Side-chain substitutions in a nanobody against a response regulator receiver domain

The target was a response regulator receiver domain-containing protein from Bacillales: MIVEDDRKIAGYLYDFIEKYGYDVLTVDNFENLMDSFRAFRPDLVLLDINLPSFDGFYWCRQIRLESICPVIFISARTGEMDQVMALENGGDDFITKPFHPDVVMAKIRSQVRRAYGEYAVAHQERILQEEGTA

The starting nanobody, numbered sequentially rather than by an antibody scheme: QVQLAETGGGLVQPGGARTLSCAASESILRNFAMGWYRQAPGKPRELVAEIFPGGLKYYGDSLKGRFTISRDNAANTVNLQMNNLAPEDTALYYCNANYFTLFSDTDYWGQGTQVTVSS

In silico complex, binder last:
Amino acid sequence: MIVEDDRKIAGYLYDFIEKYGYDVLTVDNFENLMDSFRAFRPDLVLLDINLPSFDGFYWCRQIRLESICPVIFISARTGEMDQVMALENGGDDFITKPFHPDVVMAKIRSQVRRAYGEYAVAHQERILQEEGTA
Amino acid sequence: QVQLAETGGGLVQPGGARTLSCAASESILRNFAMGWYRQAPGKPRELVAEIFPGGLKYYGDSLKGRFTISRDNAANTVNLQMNNLAPEDTALYYCNANYFTLFSDTDYWGQGTQVTVSS
């Protein structure tokens, strides 16, 4: 699941991640992200920190009330304090903008492997065809 | 060279419908986000609709449900179906092709086609 209010960045991530065979949702309701989260049941969330209404840290805390789903923060901020705040709010990893697509994919694969075990590589094609379990 | 040609503009009655078409000079649709923007006199240019190579779509906030963007890869065209048109939809409508990467954010624009909704 991609939570990014910049449509060019969201579209770039969508196109790139989908090419690797993932089922991808971009969020269009930033007032209540949890509706999209519960409906889509993502195996991983890419979460921009800078969002309308509530920031990414707030949404990560809301997700953590219901799920241990991997959360990777995305930020234009490069400060060490932002990375500390990401971890303190229950994030699993952090990506800075501008990002390299290969780094994004490596971090996604790493988090999927850690969360769902050694089946991640062998099951990626099946997950893409049958998306519906966390 | 990237060349974009809009068609389908003109005068429309209130509540009417119109389809705008944008023809691309080559098979750029596969690698570019294609879209429509509009500009009324004295107003800033605004997003109407955009479709990404992977099929992801965006619409302007006031336009959702009335306007539909689609892509025809066989015809190398991007179409905008506009329904229930009102005088506030009167504007010059531009086709856009956008190439966005880590290092580049490049826009190509058509000449525009006028849509006028009679009051």

All structures were predicted, and effects on binding were judged from a model's score for the interface, not measured.

The first candidate changed phenylalanine 52 in the nanobody's CDR2 loop to aspartate. It was predicted to impair binding severely relative to the starting design, which remained the reference. Phe52 had lain against Lys8 and Gly11 of a target helix, and with aspartate the model could not place the nanobody reliably. Glycine leaves an exposed patch of helix that a flat ring can cover, a role that probably suited a short, charged side chain poorly.

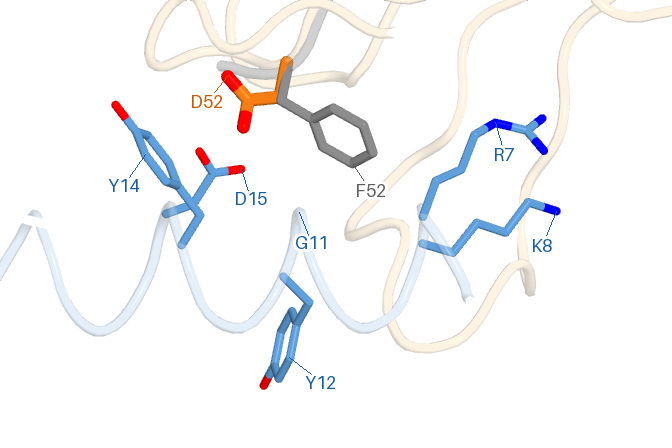
Phenylalanine 52 (gray) to aspartate (orange), overlaid on the earlier design's pose, near target Lys8, Gly11 and Asp15 (blue). Throughout, dashed lines are the polar contacts of just the one model drawn; the discussion ignores those that don't recur across predictions.

Changing proline 53 to asparagine and glycine 54 to tyrosine, both in CDR2, gave a candidate far inferior by the score. Pro53 had touched target Asp15, and the backbone of Gly54 had hydrogen-bonded to it. No dependable binding mode emerged. A large ring may not have fitted where the backbone approached the helix so closely, although either substitution could have been responsible.

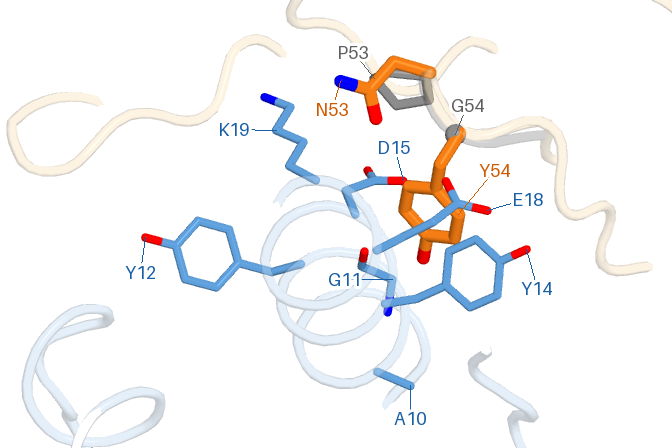
Proline 53 to asparagine and glycine 54 to tyrosine, overlaid on the earlier design's pose, near target Tyr14, Asp15 and Glu18.

The next candidate combined tyrosine 58 to arginine in CDR2 with leucine 102 to proline in CDR3. It came out behind in the prediction, and its placement was uncertain. Tyr58 had rested against target Arg7, so the new arginine risked repulsion between like charges. Leu102 had met target Phe99, His100 and Pro101, and proline could have shortened that reach or distorted the loop.

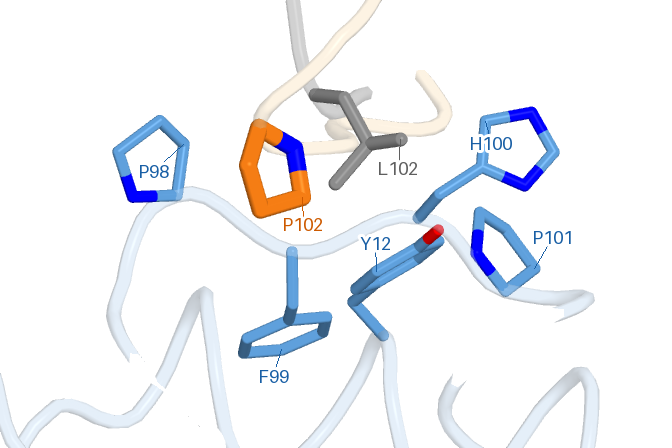
Leucine 102 to proline near target Phe99, His100 and Pro101.

Glycine 54 to phenylalanine, together with leucine 102 to phenylalanine, was predicted to impair binding greatly. The model found no convincing arrangement, so the new contacts could not be read. This was another setback involving a ring at position 54, which suggested crowding near target Asp15, but the pair could not reveal how position 102 alone responded.

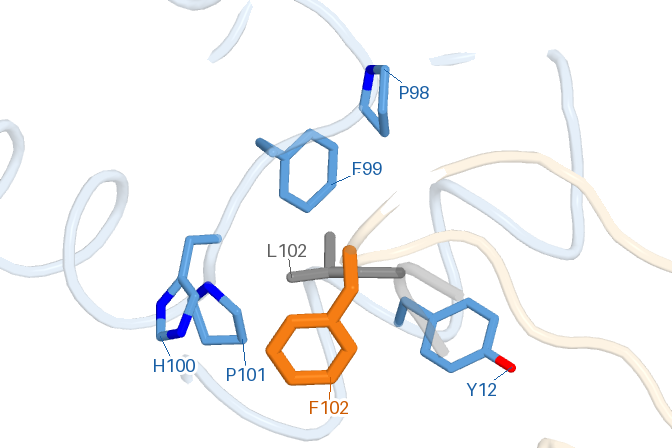
Leucine 102 to phenylalanine near target Tyr12, Pro98 and Phe99.

With proline 53 to arginine and glycine 54 to alanine, the candidate was superior by the score and became the reference. Arg53 kept the contact with target Asp15 and added a backbone hydrogen bond to it, something proline cannot donate. Ala54 preserved its own backbone bond while also touching target Tyr14 and Glu18, so a methyl group seemed to fit where rings had not. In CDR3, Leu102 gained contact with target Ile9, and Phe103 with target Pro98. The benefit belonged to the pair, since neither substitution was tested alone.

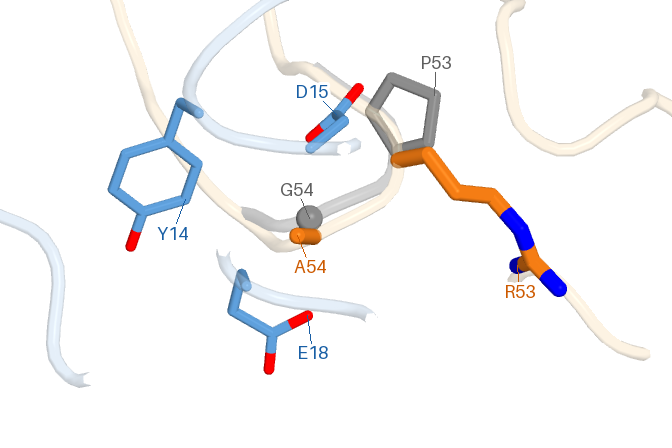
Proline 53 to arginine and glycine 54 to alanine beside target Tyr14, Asp15 and Glu18.

In CDR3, phenylalanine 100 to asparagine was paired with phenylalanine 103 to leucine. The prediction put this candidate far behind the new reference and gave it no settled position. Phe100 had covered target Lys8, Ile9 and Tyr12, while Phe103 had met target Pro98. Removing both rings probably sacrificed too much nonpolar contact.

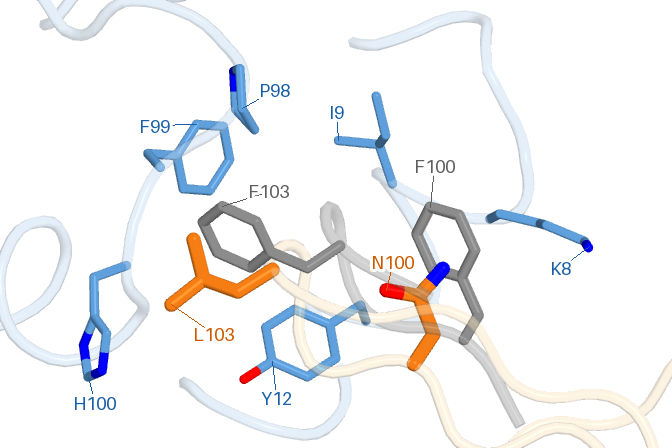
Phenylalanine 100 to asparagine and phenylalanine 103 to leucine near target Lys8, Ile9, Tyr12 and Pro98.

Phenylalanine 100 to tyrosine, with the adjacent threonine 101 to isoleucine, proved far inferior by the score. Both original residues had touched target Tyr12, and the altered nanobody could not be docked with confidence. Tyrosine's hydroxyl may have been unwelcome near target Ile9, or isoleucine may have disturbed the loop; the two effects could not be separated.

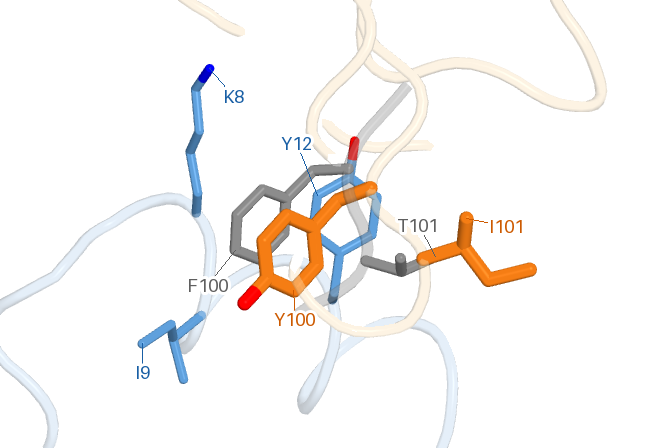
Phenylalanine 100 to tyrosine and threonine 101 to isoleucine near target Lys8, Ile9 and Tyr12.

Isoleucine 28 to leucine in CDR1, combined with leucine 102 to phenylalanine, was predicted to improve binding, and both were carried into the reference. Position 28 had no consistent contact with the target before or after. Phe102 retained leucine's contacts with target Ile9, Pro98 and Phe99 and added Tyr12 and Lys97. A broader ring spanning helix and loop was the likelier source of the gain, though it was not isolated. The result also pointed to Phe54 as the problem in the earlier candidate containing Phe102.

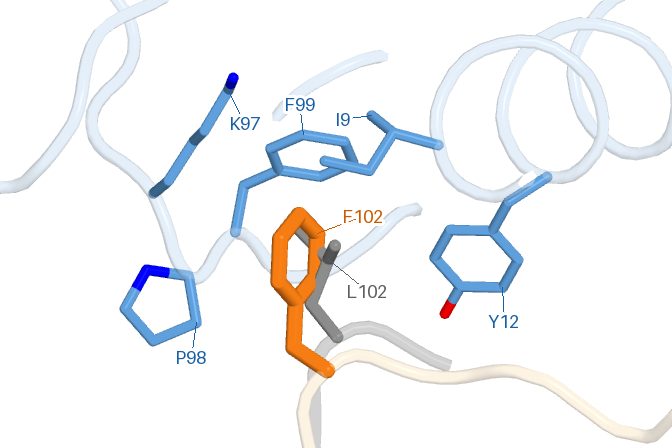
Leucine 102 to phenylalanine among target Ile9, Tyr12, Lys97, Pro98 and Phe99.

A candidate carrying phenylalanine 52 to leucine and phenylalanine 103 to glutamine came out far behind in the prediction. In the reference, Phe52 lay over target Gly11 and Asp15, and Phe103 against target Pro98. Without them, the modelled complex was unreliable. Leucine kept a nonpolar character but not a flat face, and glutamine was probably a poorer partner for proline's ring.

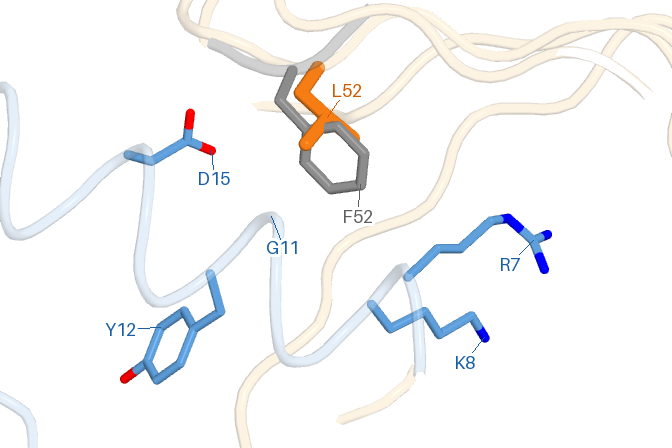
Phenylalanine 52 to leucine near target Lys8, Gly11 and Asp15.

On its own, tyrosine 58 to leucine was predicted to impair binding sharply. Leu58 still touched target Arg7, and Arg53 even gained a salt bridge to target Asp15, so the contacts alone did not explain the drop. An aromatic face can interact favorably with arginine's flat, charged end, and leucine presumably could not replace that.

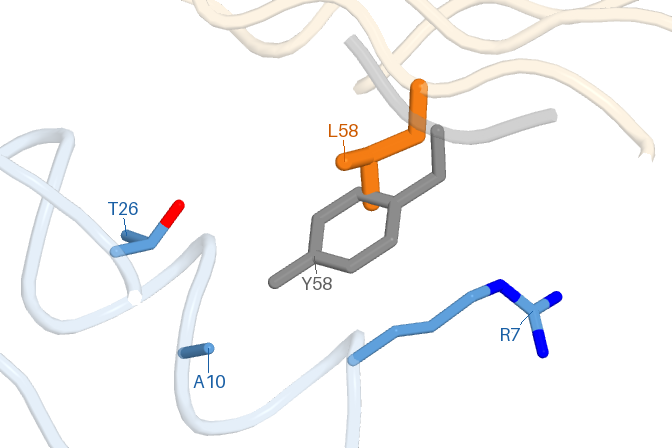
Tyrosine 58 to leucine near target Arg7, Ala10 and Thr26.

Glutamate 50 to aspartate and tyrosine 58 to tryptophan, both in CDR2, left the score about level, and the reference was kept. The shorter acid still formed the salt bridge with target Arg7, Trp58 took tyrosine's place against it, and Phe52 now touched it too. This was consistent with Arg7 favoring an acid and an aromatic ring, with some latitude in their sizes.

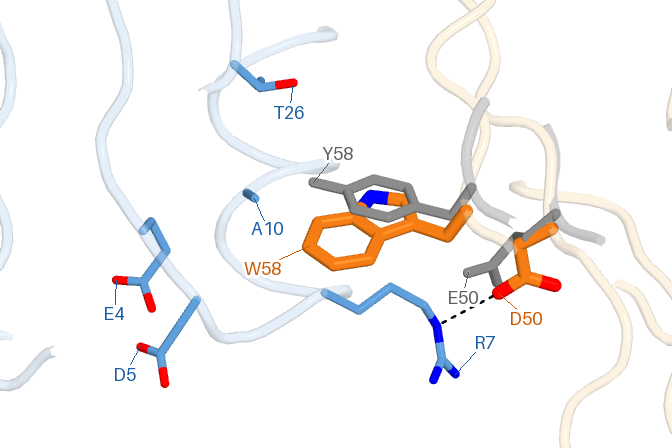
Glutamate 50 to aspartate and tyrosine 58 to tryptophan around target Arg7.

Leucine 56 to tryptophan in CDR2, with asparagine 98 to aspartate in CDR3, was inferior by the score. Trp56 kept leucine's contacts with target Tyr14 and Thr26 and added Arg7, Ala10 and Gly11. Asp98 turned a marginal contact with target Lys8 into a salt bridge. Phe52 also reached target Arg7, and Arg53 formed a salt bridge with target Asp15. These additions did not account for the loss; crowding or the cost of burying a charge may have outweighed them.

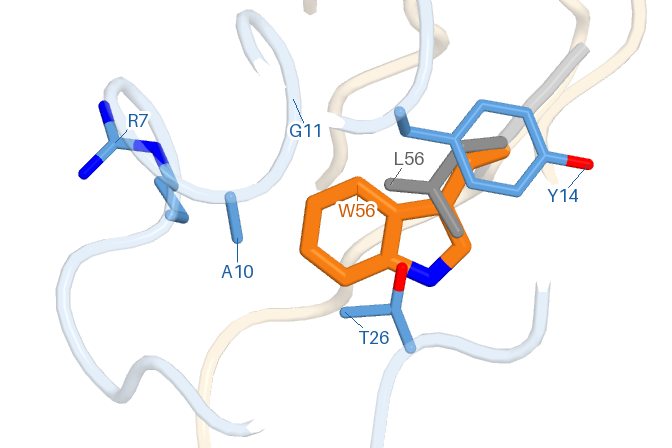
Leucine 56 to tryptophan near target Arg7, Ala10, Gly11, Tyr14 and Thr26.

Methionine 34 to leucine in CDR1 made essentially no difference to predicted binding and was not retained. Neither side chain engaged the target consistently, so this conservative exchange probably left the interface alone.

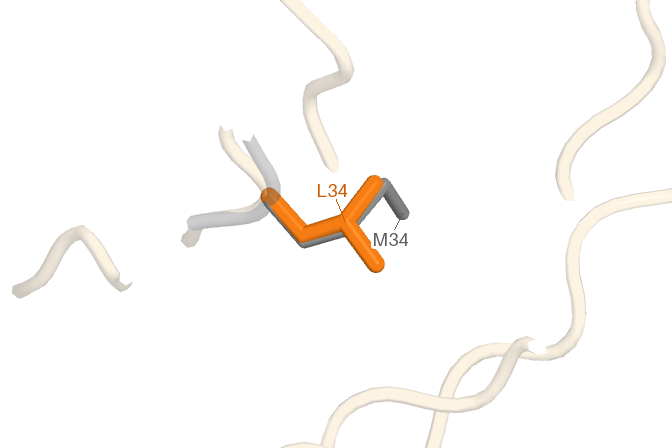
Methionine 34 to leucine, with no target residue close enough to draw.

Substituting phenylalanine 52 to glutamine and phenylalanine 102 to methionine put the candidate far behind in the prediction. Met102 reached the same target residues as the ring had, whereas Gln52 kept target Gly11 but lost Asp15. Both Arg53 and Ala54 lost their backbone hydrogen bonds to Asp15, and Ala54 left target Glu18. A new salt bridge from Arg53 to Asp15 and a contact from Glu50 to target Arg7 did not compensate. Phe52 may have held CDR2 in position for those backbone bonds, though methionine could also have contributed to the loss.

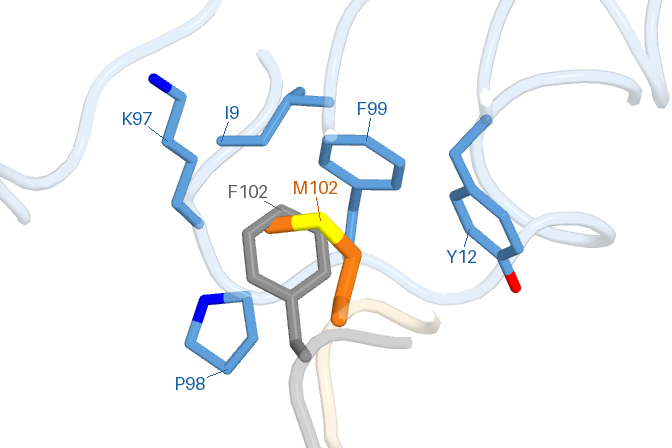
Phenylalanine 102 to methionine among target Ile9, Tyr12, Lys97, Pro98 and Phe99.

Phenylalanine 100 to tryptophan, made alone, was predicted to improve binding and became the reference. Trp100 met the same target residues, Lys8, Ile9 and Tyr12, probably covering them more fully with its larger ring system. Lys8 also changed partners, losing its salt bridge with nanobody Asp105 while gaining one with Glu50 and a hydrogen bond with Asn98. Either the added surface or this rearrangement could have supplied the gain.

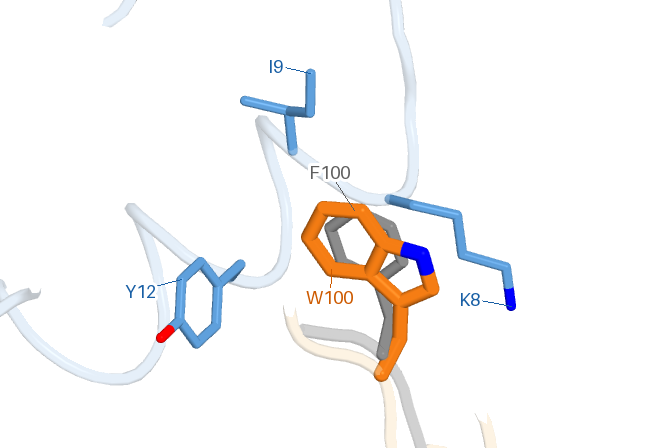
Phenylalanine 100 to tryptophan against target Lys8, Ile9 and Tyr12.

Phenylalanine 32 to tyrosine, together with methionine 34 to leucine, came out roughly even in the prediction. Neither CDR1 position made lasting contact with the target in either form, and the reference stood.

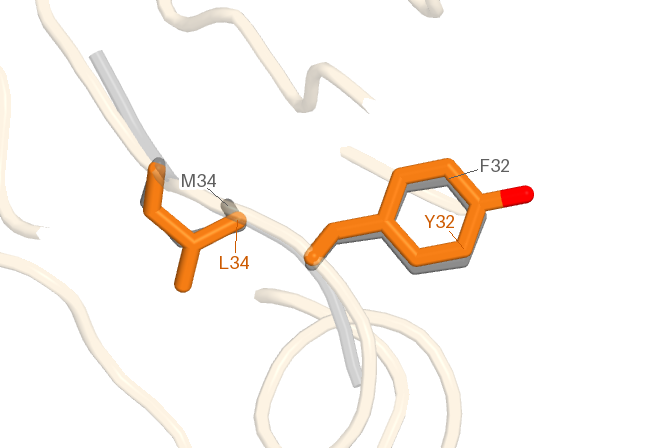
Phenylalanine 32 to tyrosine and methionine 34 to leucine, with no target residue close enough to draw.

Lysine 57 to alanine was about equivalent by the score and was not adopted. Although it lay between two contacting CDR2 residues, position 57 did not steadily touch the target with either side chain, so its charge apparently mattered little.

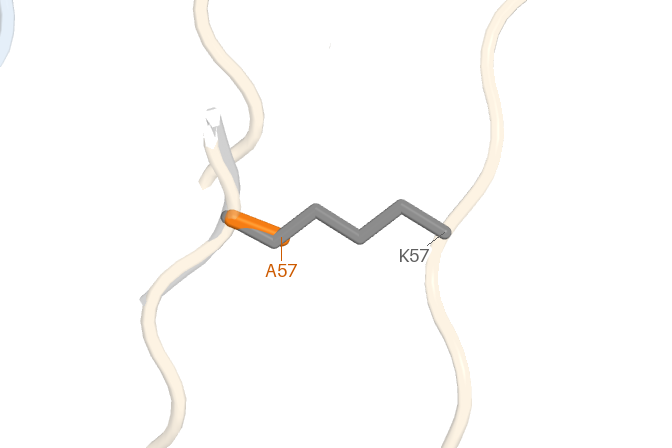
Lysine 57 to alanine, with no target residue close enough to draw.

The best design overall carried Leu28, Arg53, Ala54, Trp100 and Phe102. It was far superior to the starting nanobody by the score, and its interface was predicted with confidence.

Its sequence was: QVQLAETGGGLVQPGGARTLSCAASESLLRNFAMGWYRQAPGKPRELVAEIFRAGLKYYGDSLKGRFTISRDNAANTVNLQMNNLAPEDTALYYCNANYWTFFSDTDYWGQGTQVTVSS

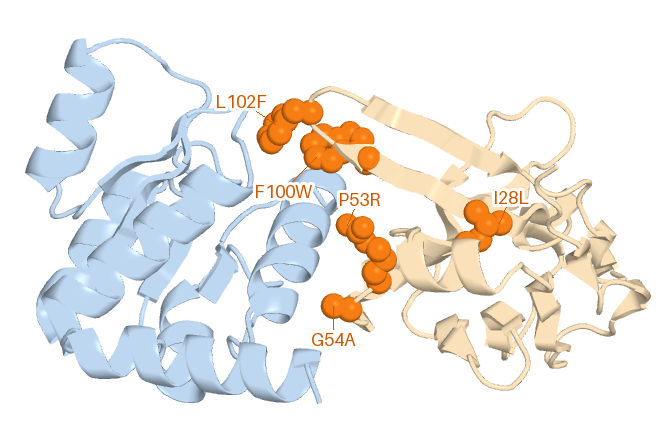
The final complex, with the target in pale blue, the nanobody in pale orange and the side chains that differ from the start as orange spheres.

The predictions favored a binder that covered the target helix from Arg7 to Glu18 and reached the loop at Lys97 to Phe99. Target Arg7 was best served by an acid at nanobody position 50 and an aromatic ring at 58, alongside framework Tyr37 and Leu47. Along the helix, the preferred arrangement was phenylalanine at 52 over target Gly11, leucine at 56 against Tyr14, and arginine at 53 with a small alanine at 54, both offering backbone hydrogen bonds to Asp15. In CDR3, the predictions favored large aromatic side chains: tryptophan at 100 over target Lys8, Ile9 and Tyr12, phenylalanine at 102 between helix and loop, and phenylalanine at 103 against Pro98.

They argued against removing the rings at 52 and 58 and, less directly because those substitutions came in pairs, against bulk at 54 or 56 and smaller side chains at 100, 102 or 103. Substitutions confined to positions away from the interface changed little, and extra contacts or salt bridges did not by themselves ensure stronger predicted binding.